Target, heat shock protein HspQ from Pectobacterium atrosepticum: MIISKFGLGQQIRHKLLGFPGVIIDIDPEYSLETPTWEEISGNDTPRSEPWYHVVMEDNEGQPMHTYLAEAHLMKEELSEHDHPSLNELAEVIQRRAPQLRH

Starting binder, a nanobody numbered sequentially along its chain: QVQLVESGGGLVQAGGSLRLSCAASGSGVSSYPMGWYRQAPGKQRELVAAITSSGRTNYADSVKGRFTISRGNAKNTVYLQMNSLSVEDTAVYYCAAIRFARDSSGIFHIDEVYWGQGTQVTVSS

The two are predicted to dock like this:
Amino acid sequence: MIISKFGLGQQIRHKLLGFPGVIIDIDPEYSLETPTWEEISGNDTPRSEPWYHVVMEDNEGQPMHTYLAEAHLMKEELSEHDHPSLNELAEVIQRRAPQLRH
Amino acid sequence: QVQLVESGGGLVQAGGSLRLSCAASGSGVSSYPMGWYRQAPGKQRELVAAITSSGRTNYADSVKGRFTISRGNAKNTVYLQMNSLSVEDTAVYYCAAIRFARDSSGIFHIDEVYWGQGTQVTVSS
């Protein structure tokens, strides 16, 4: 069982780059076949911690699927005025995601 | 290659205003998100404001209402208008441009972050 800081439907922000997003899936470690972990640019990108599938907005405000390491994310408290599409997506996922297991 | 050159830093009294500029050159940079970041002594570099090529913005909570990021018509220059400055705004301010690359499965990754050299902003009381 992985211990992740963030959950499905949670809104987050990239710590340095400032882009907001919504978590749509969680991997316990880097899990993509291509690009491999070694092919990703950037320093100190940890392999052995949770990696998140995150929907962000592109230059036109459209959904953009990204894949981001836990170490680079922080909790986001979005106002609905700032990112209504992301707020709506977060709400849909949170309503569908189970909060208890058994 | 992408090169970023900041200008407009300097010494300003608290309550004053300053305008930073960042000129970007390089293939494709007009389509990249760009932003301003700052680093005070002994602290980590932090987001101040970011803007997409289409003009969507976001701001750190600490600067909302005081700072405004904007982008020139050709989209290769970004500006930071800094109003109501306080001593807590003292830092080196960096411009950055962020390139995303899409993999064969359609997932975007941050491919490169380009940084400028930084410009010092000092707010005196």
């Amino acid at each position: 069982m992985i211990i992740s800081k963030f959950g499905l439907g949670q809104q987050i922000r990239h710590k340095l780059l400032g882009f907001p997003g919504v978590i749509i899936d969680i991997d316990p470690e880097y899990s993509l076949e291509t690009p491999t972990w070694e092919e990703i640019s950037g320093n100190d990108t940890p392999r052995s911690e949770p990696w998140y599938h995150v929907v962000m907005e592109d230059n036109e405000g459209q959904p953009m699927h990204t894949y981001l390491a836990e170490a680079h994310l922080m909790k986001e408290e979005l106002s609905e005025h700032d990112h209504p599409s992301l707020n709506e997506l977060a709400e849909v996922i949170q309503r569908r995601a189970p909060q208890l297991r058994h | 290659q992408v090169q970023l050159v900041e200008s407009g830093g300097g010494l300003v009294q608290a309550g004053g205003s300053l305008r930073l500029s960042c000129a970007a050159s390089g293939s494709g940079v007009s389509s990249y998100p760009m932003g301003w970041y700052r680093q005070a002594p002994g602290k980590q570099r932090e987001l101040v404001a970011a803007i997409t090529s289409s003009g969507r913005t976001n701001y750190a909570d600490s600067v909302k209402g005081r700072f405004t990021i904007s982008r020139g018509n050709a989209k290769n220059t970004v500006y930071l208008q800094m109003n109501s400055l306080s001593v807590e705004d003292t830092a080196v301010y960096y411009c950055a441009a962020i390139r995303f690359a899409r993999d064969s499965s359609g997932i975007f990754h941050i491919d490169e972050v380009y940084w400028g050299q930084g410009t010092q902003v000092t707010v005196s009381s």

All structures and binding effects here are computed predictions that only experiments could confirm.

## Candidate 1: Phe100Leu/Phe108Leu

Phe100Leu/Phe108Leu, in the binder's CDR3 loop, left predicted affinity about level with the starting design, which remained the reference. Phe100 had grazed target Met64 and Thr66, whereas Leu100 rested against target Leu17. Leu108 kept the contact with target Met64 and the backbone hydrogen bond to His65, but bonded to Thr66 in place of Tyr67. These exchanges may have balanced out.

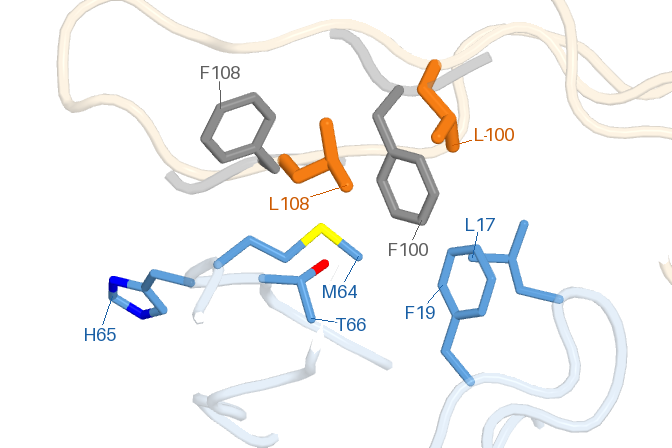
Phe100Leu/Phe108Leu near target Leu17, Met64, His65 and Thr66, with old side chains gray, new ones orange and target residues blue. Only one of the repeated predictions is pictured each time, with dashes for its possible hydrogen bonds; the text goes by what most predictions agree on, which may be fewer bonds.

## Candidate 2: Ser53Thr/Arg56Gln

With Ser53Thr/Arg56Gln in CDR2, predicted affinity probably fell. Ser53 had hydrogen-bonded to target Asn59, and Thr53 engaged that residue through packing and backbone bonds. Gln56 bonded to target Glu57 and His83, where arginine had only skimmed the surface. The added contacts did not explain the apparent setback.

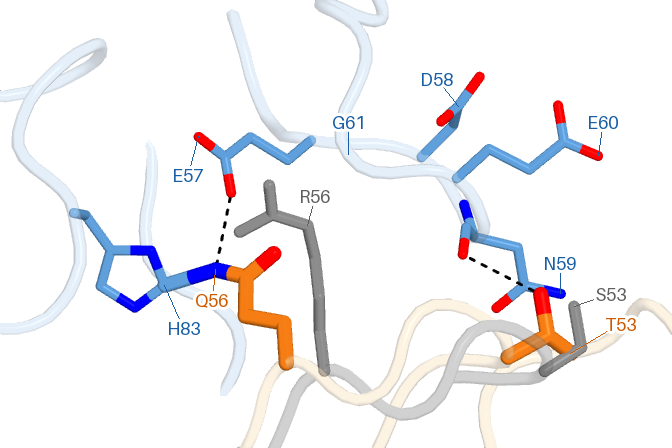
Ser53Thr/Arg56Gln beside target Glu57, Asn59 and His83.

## Candidate 3: Ser53Ala/Ile107Leu

Ser53Ala/Ile107Leu was predicted to impair binding severely. Alanine lacks the hydroxyl with which Ser53 had bonded to target Asn59, and leucine branches differently from Ile107, which had lain against target His65 and Thr66. Either could have mattered, but the binder could not be placed reliably enough to inspect its new contacts.

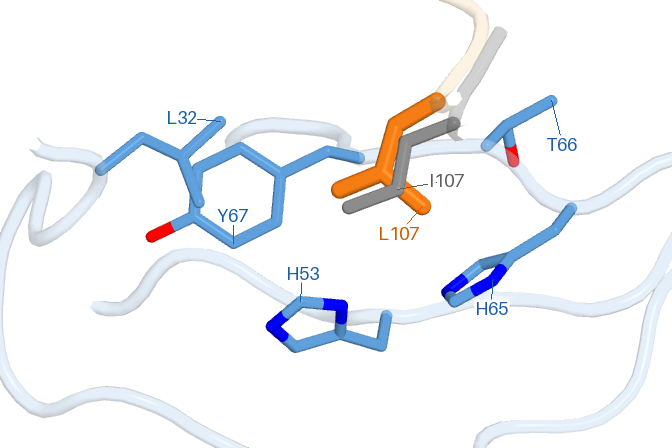
Ile107Leu with target His65, Thr66 and Tyr67.

## Candidate 4: Phe108Leu/Glu112Tyr

Predicted affinity fell with Phe108Leu/Glu112Tyr. Leu108 kept the backbone bonds to target His65 and Tyr67 while its packing moved from Met64 to Thr66. Tyr112 reached target Gly42 and Asn43, where glutamate had only brushed Ser41. Elsewhere, binder Asp61 approached target Glu80 and binder Lys64 approached target Arg13, so repulsion between like charges may have contributed.

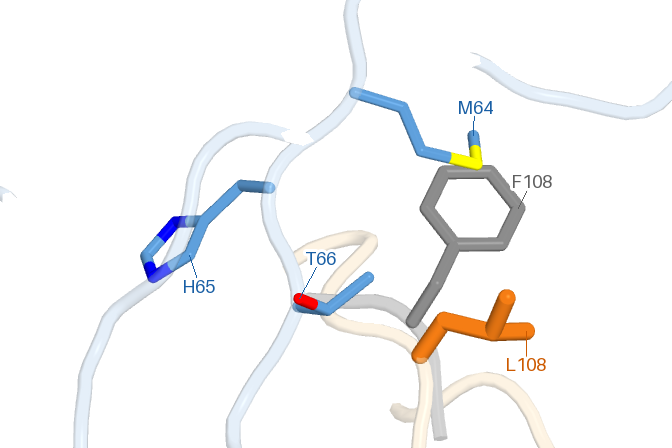
Phe108Leu alongside target Met64, His65 and Thr66.

## Candidate 5: Ser53His/Ile98Tyr

Ser53His/Ile98Tyr was predicted to impair binding. Bulky rings replaced the serine bonded to target Asn59 and the isoleucine nestled against target Leu17. Crowding was plausible, but the modelled complex was too uncertain to show it.

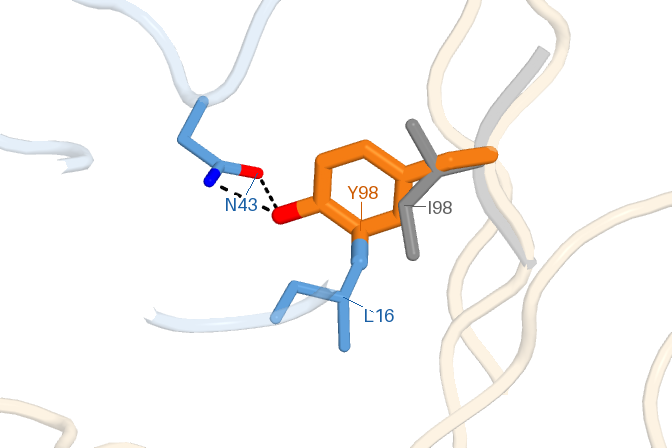
Ile98Tyr near target Leu16 and Asn43, with the old binder laid onto the new pose.

## Candidate 6: Phe108Tyr/His109Tyr

Phe108Tyr/His109Tyr was predicted to improve binding and became the reference. Tyr108 preserved the backbone pairing with target His65 and Tyr67 and leaned on Thr66 as well as Met64. Tyr109 stayed against target Pro35 and exchanged Tyr67 for Ile40, a nonpolar pair that may suit its larger ring. Binder Arg56 also settled onto target Phe19, while binder Asp103 drew back from Pro35. Neither substitution could be credited alone.

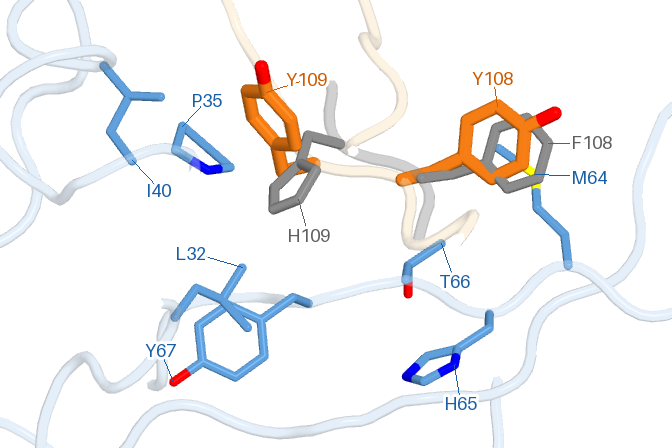
Phe108Tyr/His109Tyr among target Pro35, Ile40, Met64, Thr66 and Tyr67.

## Candidate 7: Ser54Asp/Arg56Tyr

Ser54Asp/Arg56Tyr lowered predicted affinity. Asp54 still hydrogen-bonded to target Asn59, and Tyr56 still covered target Phe19, but arginine's bond to the target Glu57 backbone disappeared. Binder Thr52 lost its bond to Asn59, and binder Asn58 let go of target Gly18 and Phe19, suggesting a wider loosening of CDR2.

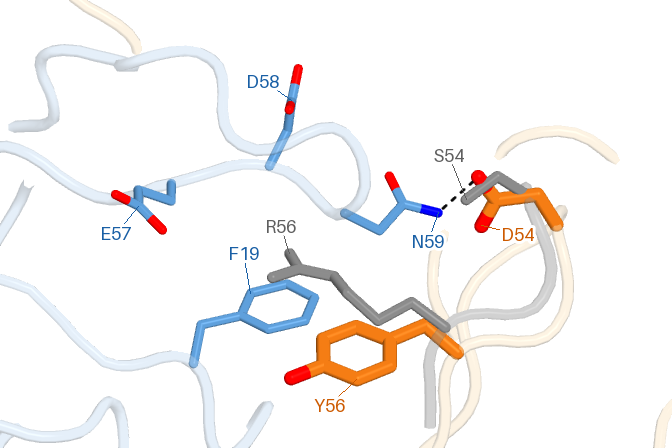
Ser54Asp/Arg56Tyr facing target Phe19, Glu57 and Asn59.

## Candidate 8: Ser54Gly/Glu112Tyr

Predicted affinity rose with Ser54Gly/Glu112Tyr, and both substitutions were carried forward. Gly54 gave up serine's hydrogen bond and close fit with target Asn59, while Tyr112, like the glutamate before it, only grazed target Gly42. The contacts did not account for the gain. Glycine permits backbone angles that other residues resist, which might have eased the CDR2 turn.

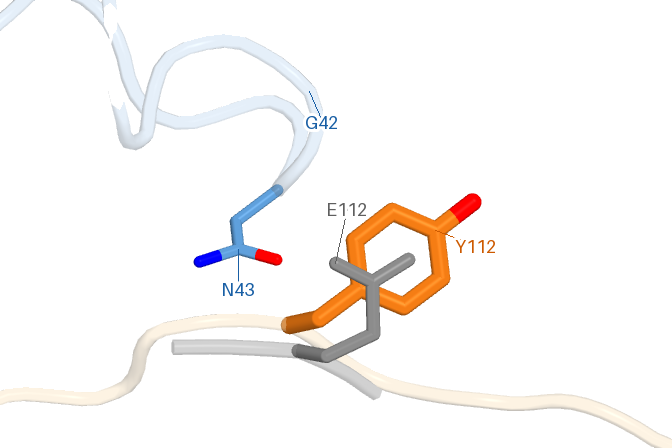
Glu112Tyr next to target Gly42 and Asn43.

## Candidate 9: Asp103Leu/Tyr109Trp

Asp103Leu/Tyr109Trp was predicted to impair binding. Leu103 pressed on target Pro35, which aspartate had scarcely reached, and Trp109 added target Tyr30, Leu32 and Trp51 to tyrosine's contacts. However, the binder shifted, and its framework residue Tyr37 left target Leu16 for the Leu17 backbone. Accommodating larger side chains locally may have spoiled the fit elsewhere.

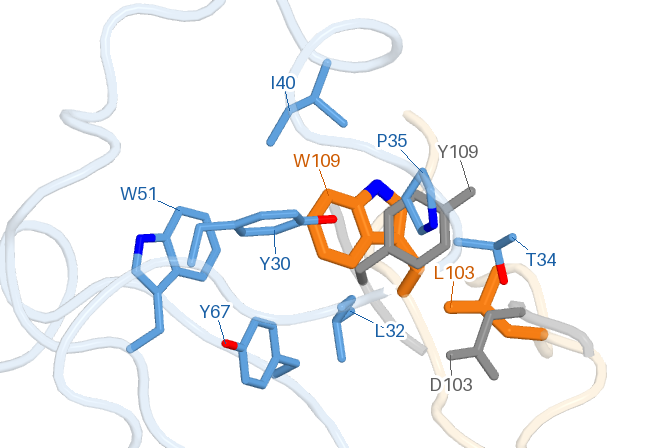
Asp103Leu/Tyr109Trp amid target Tyr30, Leu32, Pro35, Ile40 and Trp51.

## Candidate 10: Thr57Ala/Tyr108Leu

Thr57Ala/Tyr108Leu made little difference to predicted affinity and was not kept. Ala57 lost only a glancing contact with target Phe19. Leu108 reproduced tyrosine's packing against target Met64 and Thr66 and its backbone bonds to His65 and Tyr67, suggesting that pairing with this strand did not require an aromatic ring.

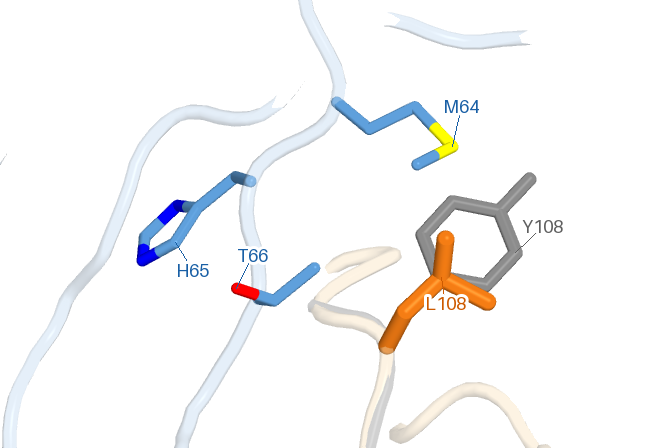
Tyr108Leu along target Met64, His65 and Thr66.

## Candidate 11: Thr52Ser/Tyr112Arg

Predicted affinity held roughly steady with Thr52Ser/Tyr112Arg, so the reference stood. Ser52 touched target Asn59 but lacked threonine's hydrogen bond to it and contact with target Phe19. Binder Arg56 also lost its bond to target Glu57. Arg112 made a backbone bond to target Asn43 that tyrosine had not, perhaps compensating.

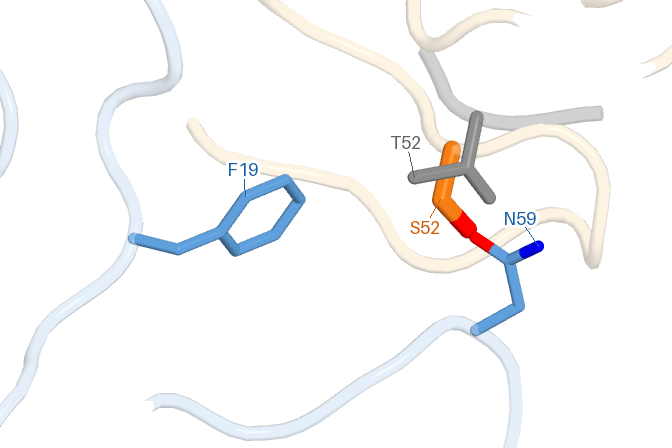
Thr52Ser near target Phe19 and Asn59.

## Candidate 12: Arg56Ile/Asn58Ile

With Arg56Ile/Asn58Ile, predicted affinity fell sharply. Binder Arg56 and Asn58 had both lain against target Phe19 while bonding to the target backbone at Glu57 and Gly18, respectively. Isoleucine side chains cannot form such bonds, a possible cause, although no dependable arrangement of the new complex emerged.

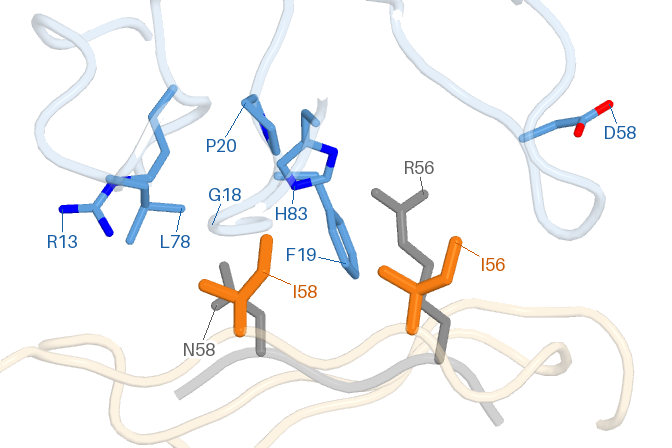
Arg56Ile/Asn58Ile with target Arg13, Gly18 and Phe19.

## Candidate 13: Phe100Trp/Val113Ser

Phe100Trp/Val113Ser was predicted to impair binding greatly. Trp100 retained target Leu17 but traded Met64 for Thr66 and Leu68, while binder position 113 remained peripheral. Binder Tyr37 and Thr52 lost their bonds to target Leu16 and Asn59, and binder Arg56 came near the similarly positive target Arg13. The bulky indole may have disturbed the interface, though its effect was not isolated.

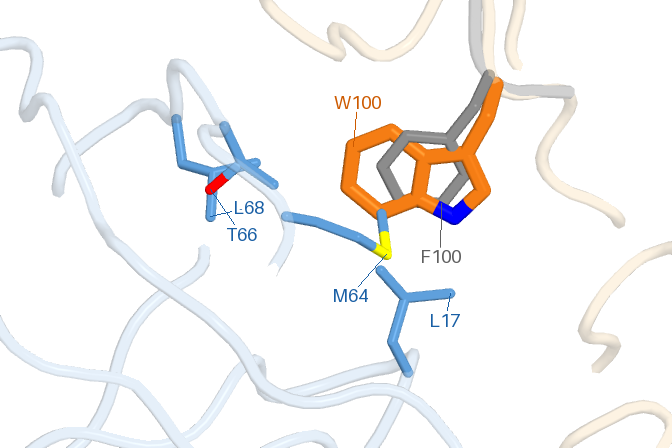
Phe100Trp among target Leu17, Met64, Thr66 and Leu68.

## Candidate 14: Phe100Leu/Asp103Ser

Predicted affinity rose greatly with Phe100Leu/Asp103Ser, which became the reference. Phe100 had rested on target Leu17 and Met64, yet Leu100 found no lasting partner. Ser103, like aspartate, merely skirted target Thr34 and Pro35. These contacts left the gain unexplained. Removing a negative charge near an acidic stretch of the target might have helped, but neither substitution was tested alone, and Phe100Leu had been part of a neutral pair in candidate 1.

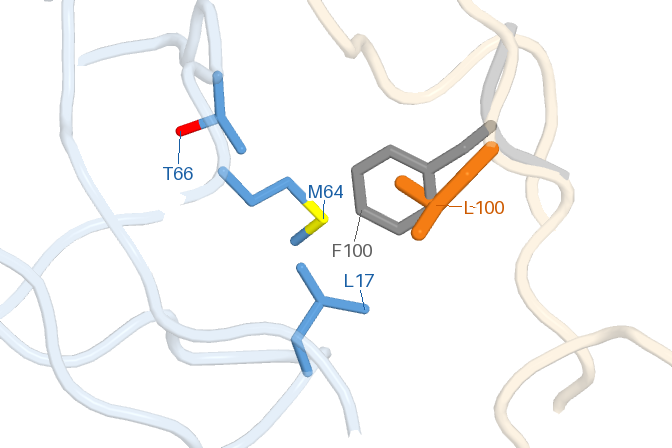
Phe100Leu with target Leu17, Met64 and Thr66.

## Candidate 15: Arg56Tyr/Tyr112His

Arg56Tyr/Tyr112His brought a large fall in predicted affinity. Tyr56 preserved the packing against target Phe19 and Asn59 but lost the bond to the Glu57 backbone, and His112 sat more loosely by target Gly42 than tyrosine had. As in candidate 7, binder Thr52 and Asn58 lost contacts, suggesting that arginine helped position its neighbours.

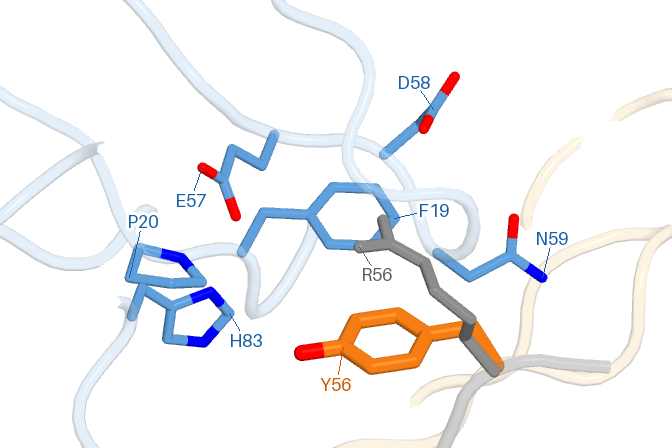
Arg56Tyr beside target Phe19, Glu57 and Asn59.

## Candidate 16: Asp111Ile/Tyr112Gln

Asp111Ile/Tyr112Gln was predicted to leave binding essentially unchanged and was not adopted. Gln112 gave up tyrosine's contact with target Gly42. Ile111, replacing a loosely engaged aspartate, gained a backbone bond to target Asn43, as did binder Val113, possibly offsetting that loss.

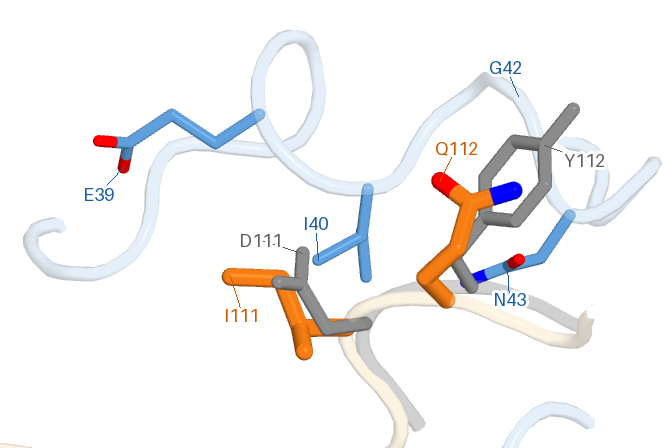
Asp111Ile/Tyr112Gln near target Glu39, Ile40, Gly42 and Asn43.

## The resulting design

Candidate 14 was the best overall, with predicted binding far better than at the start. It carried Ser54Gly/Phe100Leu/Asp103Ser/Phe108Tyr/His109Tyr/Glu112Tyr.

Its sequence: QVQLVESGGGLVQAGGSLRLSCAASGSGVSSYPMGWYRQAPGKQRELVAAITSGGRTNYADSVKGRFTISRGNAKNTVYLQMNSLSVEDTAVYYCAAIRLARSSSGIYYIDYVYWGQGTQVTVSS

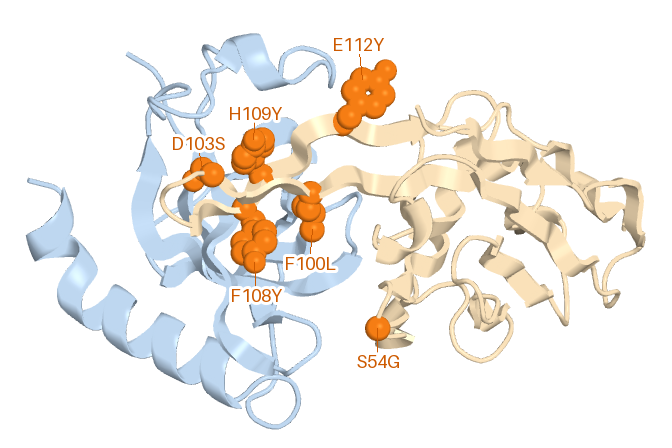
The whole final complex, with the target pale blue, the binder pale orange and side chains that differ from the start as orange spheres.

## What HspQ wants from a binder

The predictions favored a CDR3 that paired its backbone with target His65 and Tyr67. Tyrosine or leucine served at binder position 108, flanked by Ile107 on the same target strand and Tyr109 against target Pro35 and Ile40. Binder Pro33, Tyr37, Ile98 and Trp115 supplied nonpolar and aromatic cover for target Leu16 and Leu17, although of these only Ile98 was varied.

In CDR2, they favored polar side chains that could both pack and hydrogen-bond around target Phe19, especially Arg56 and Asn58, with threonine or serine at 52. The favored combinations also included binder Gly54, Leu100, Ser103 and Tyr112, though position 112 accepted arginine or glutamine in neutral pairs.

Because substitutions came in pairs, the cautions remain tentative. The predictions disfavored replacing binder Ser53 or Arg56, placing tryptophan at 100 or 109, and bringing like charges together. Extra local contacts tended not to pay when established ones elsewhere were lost.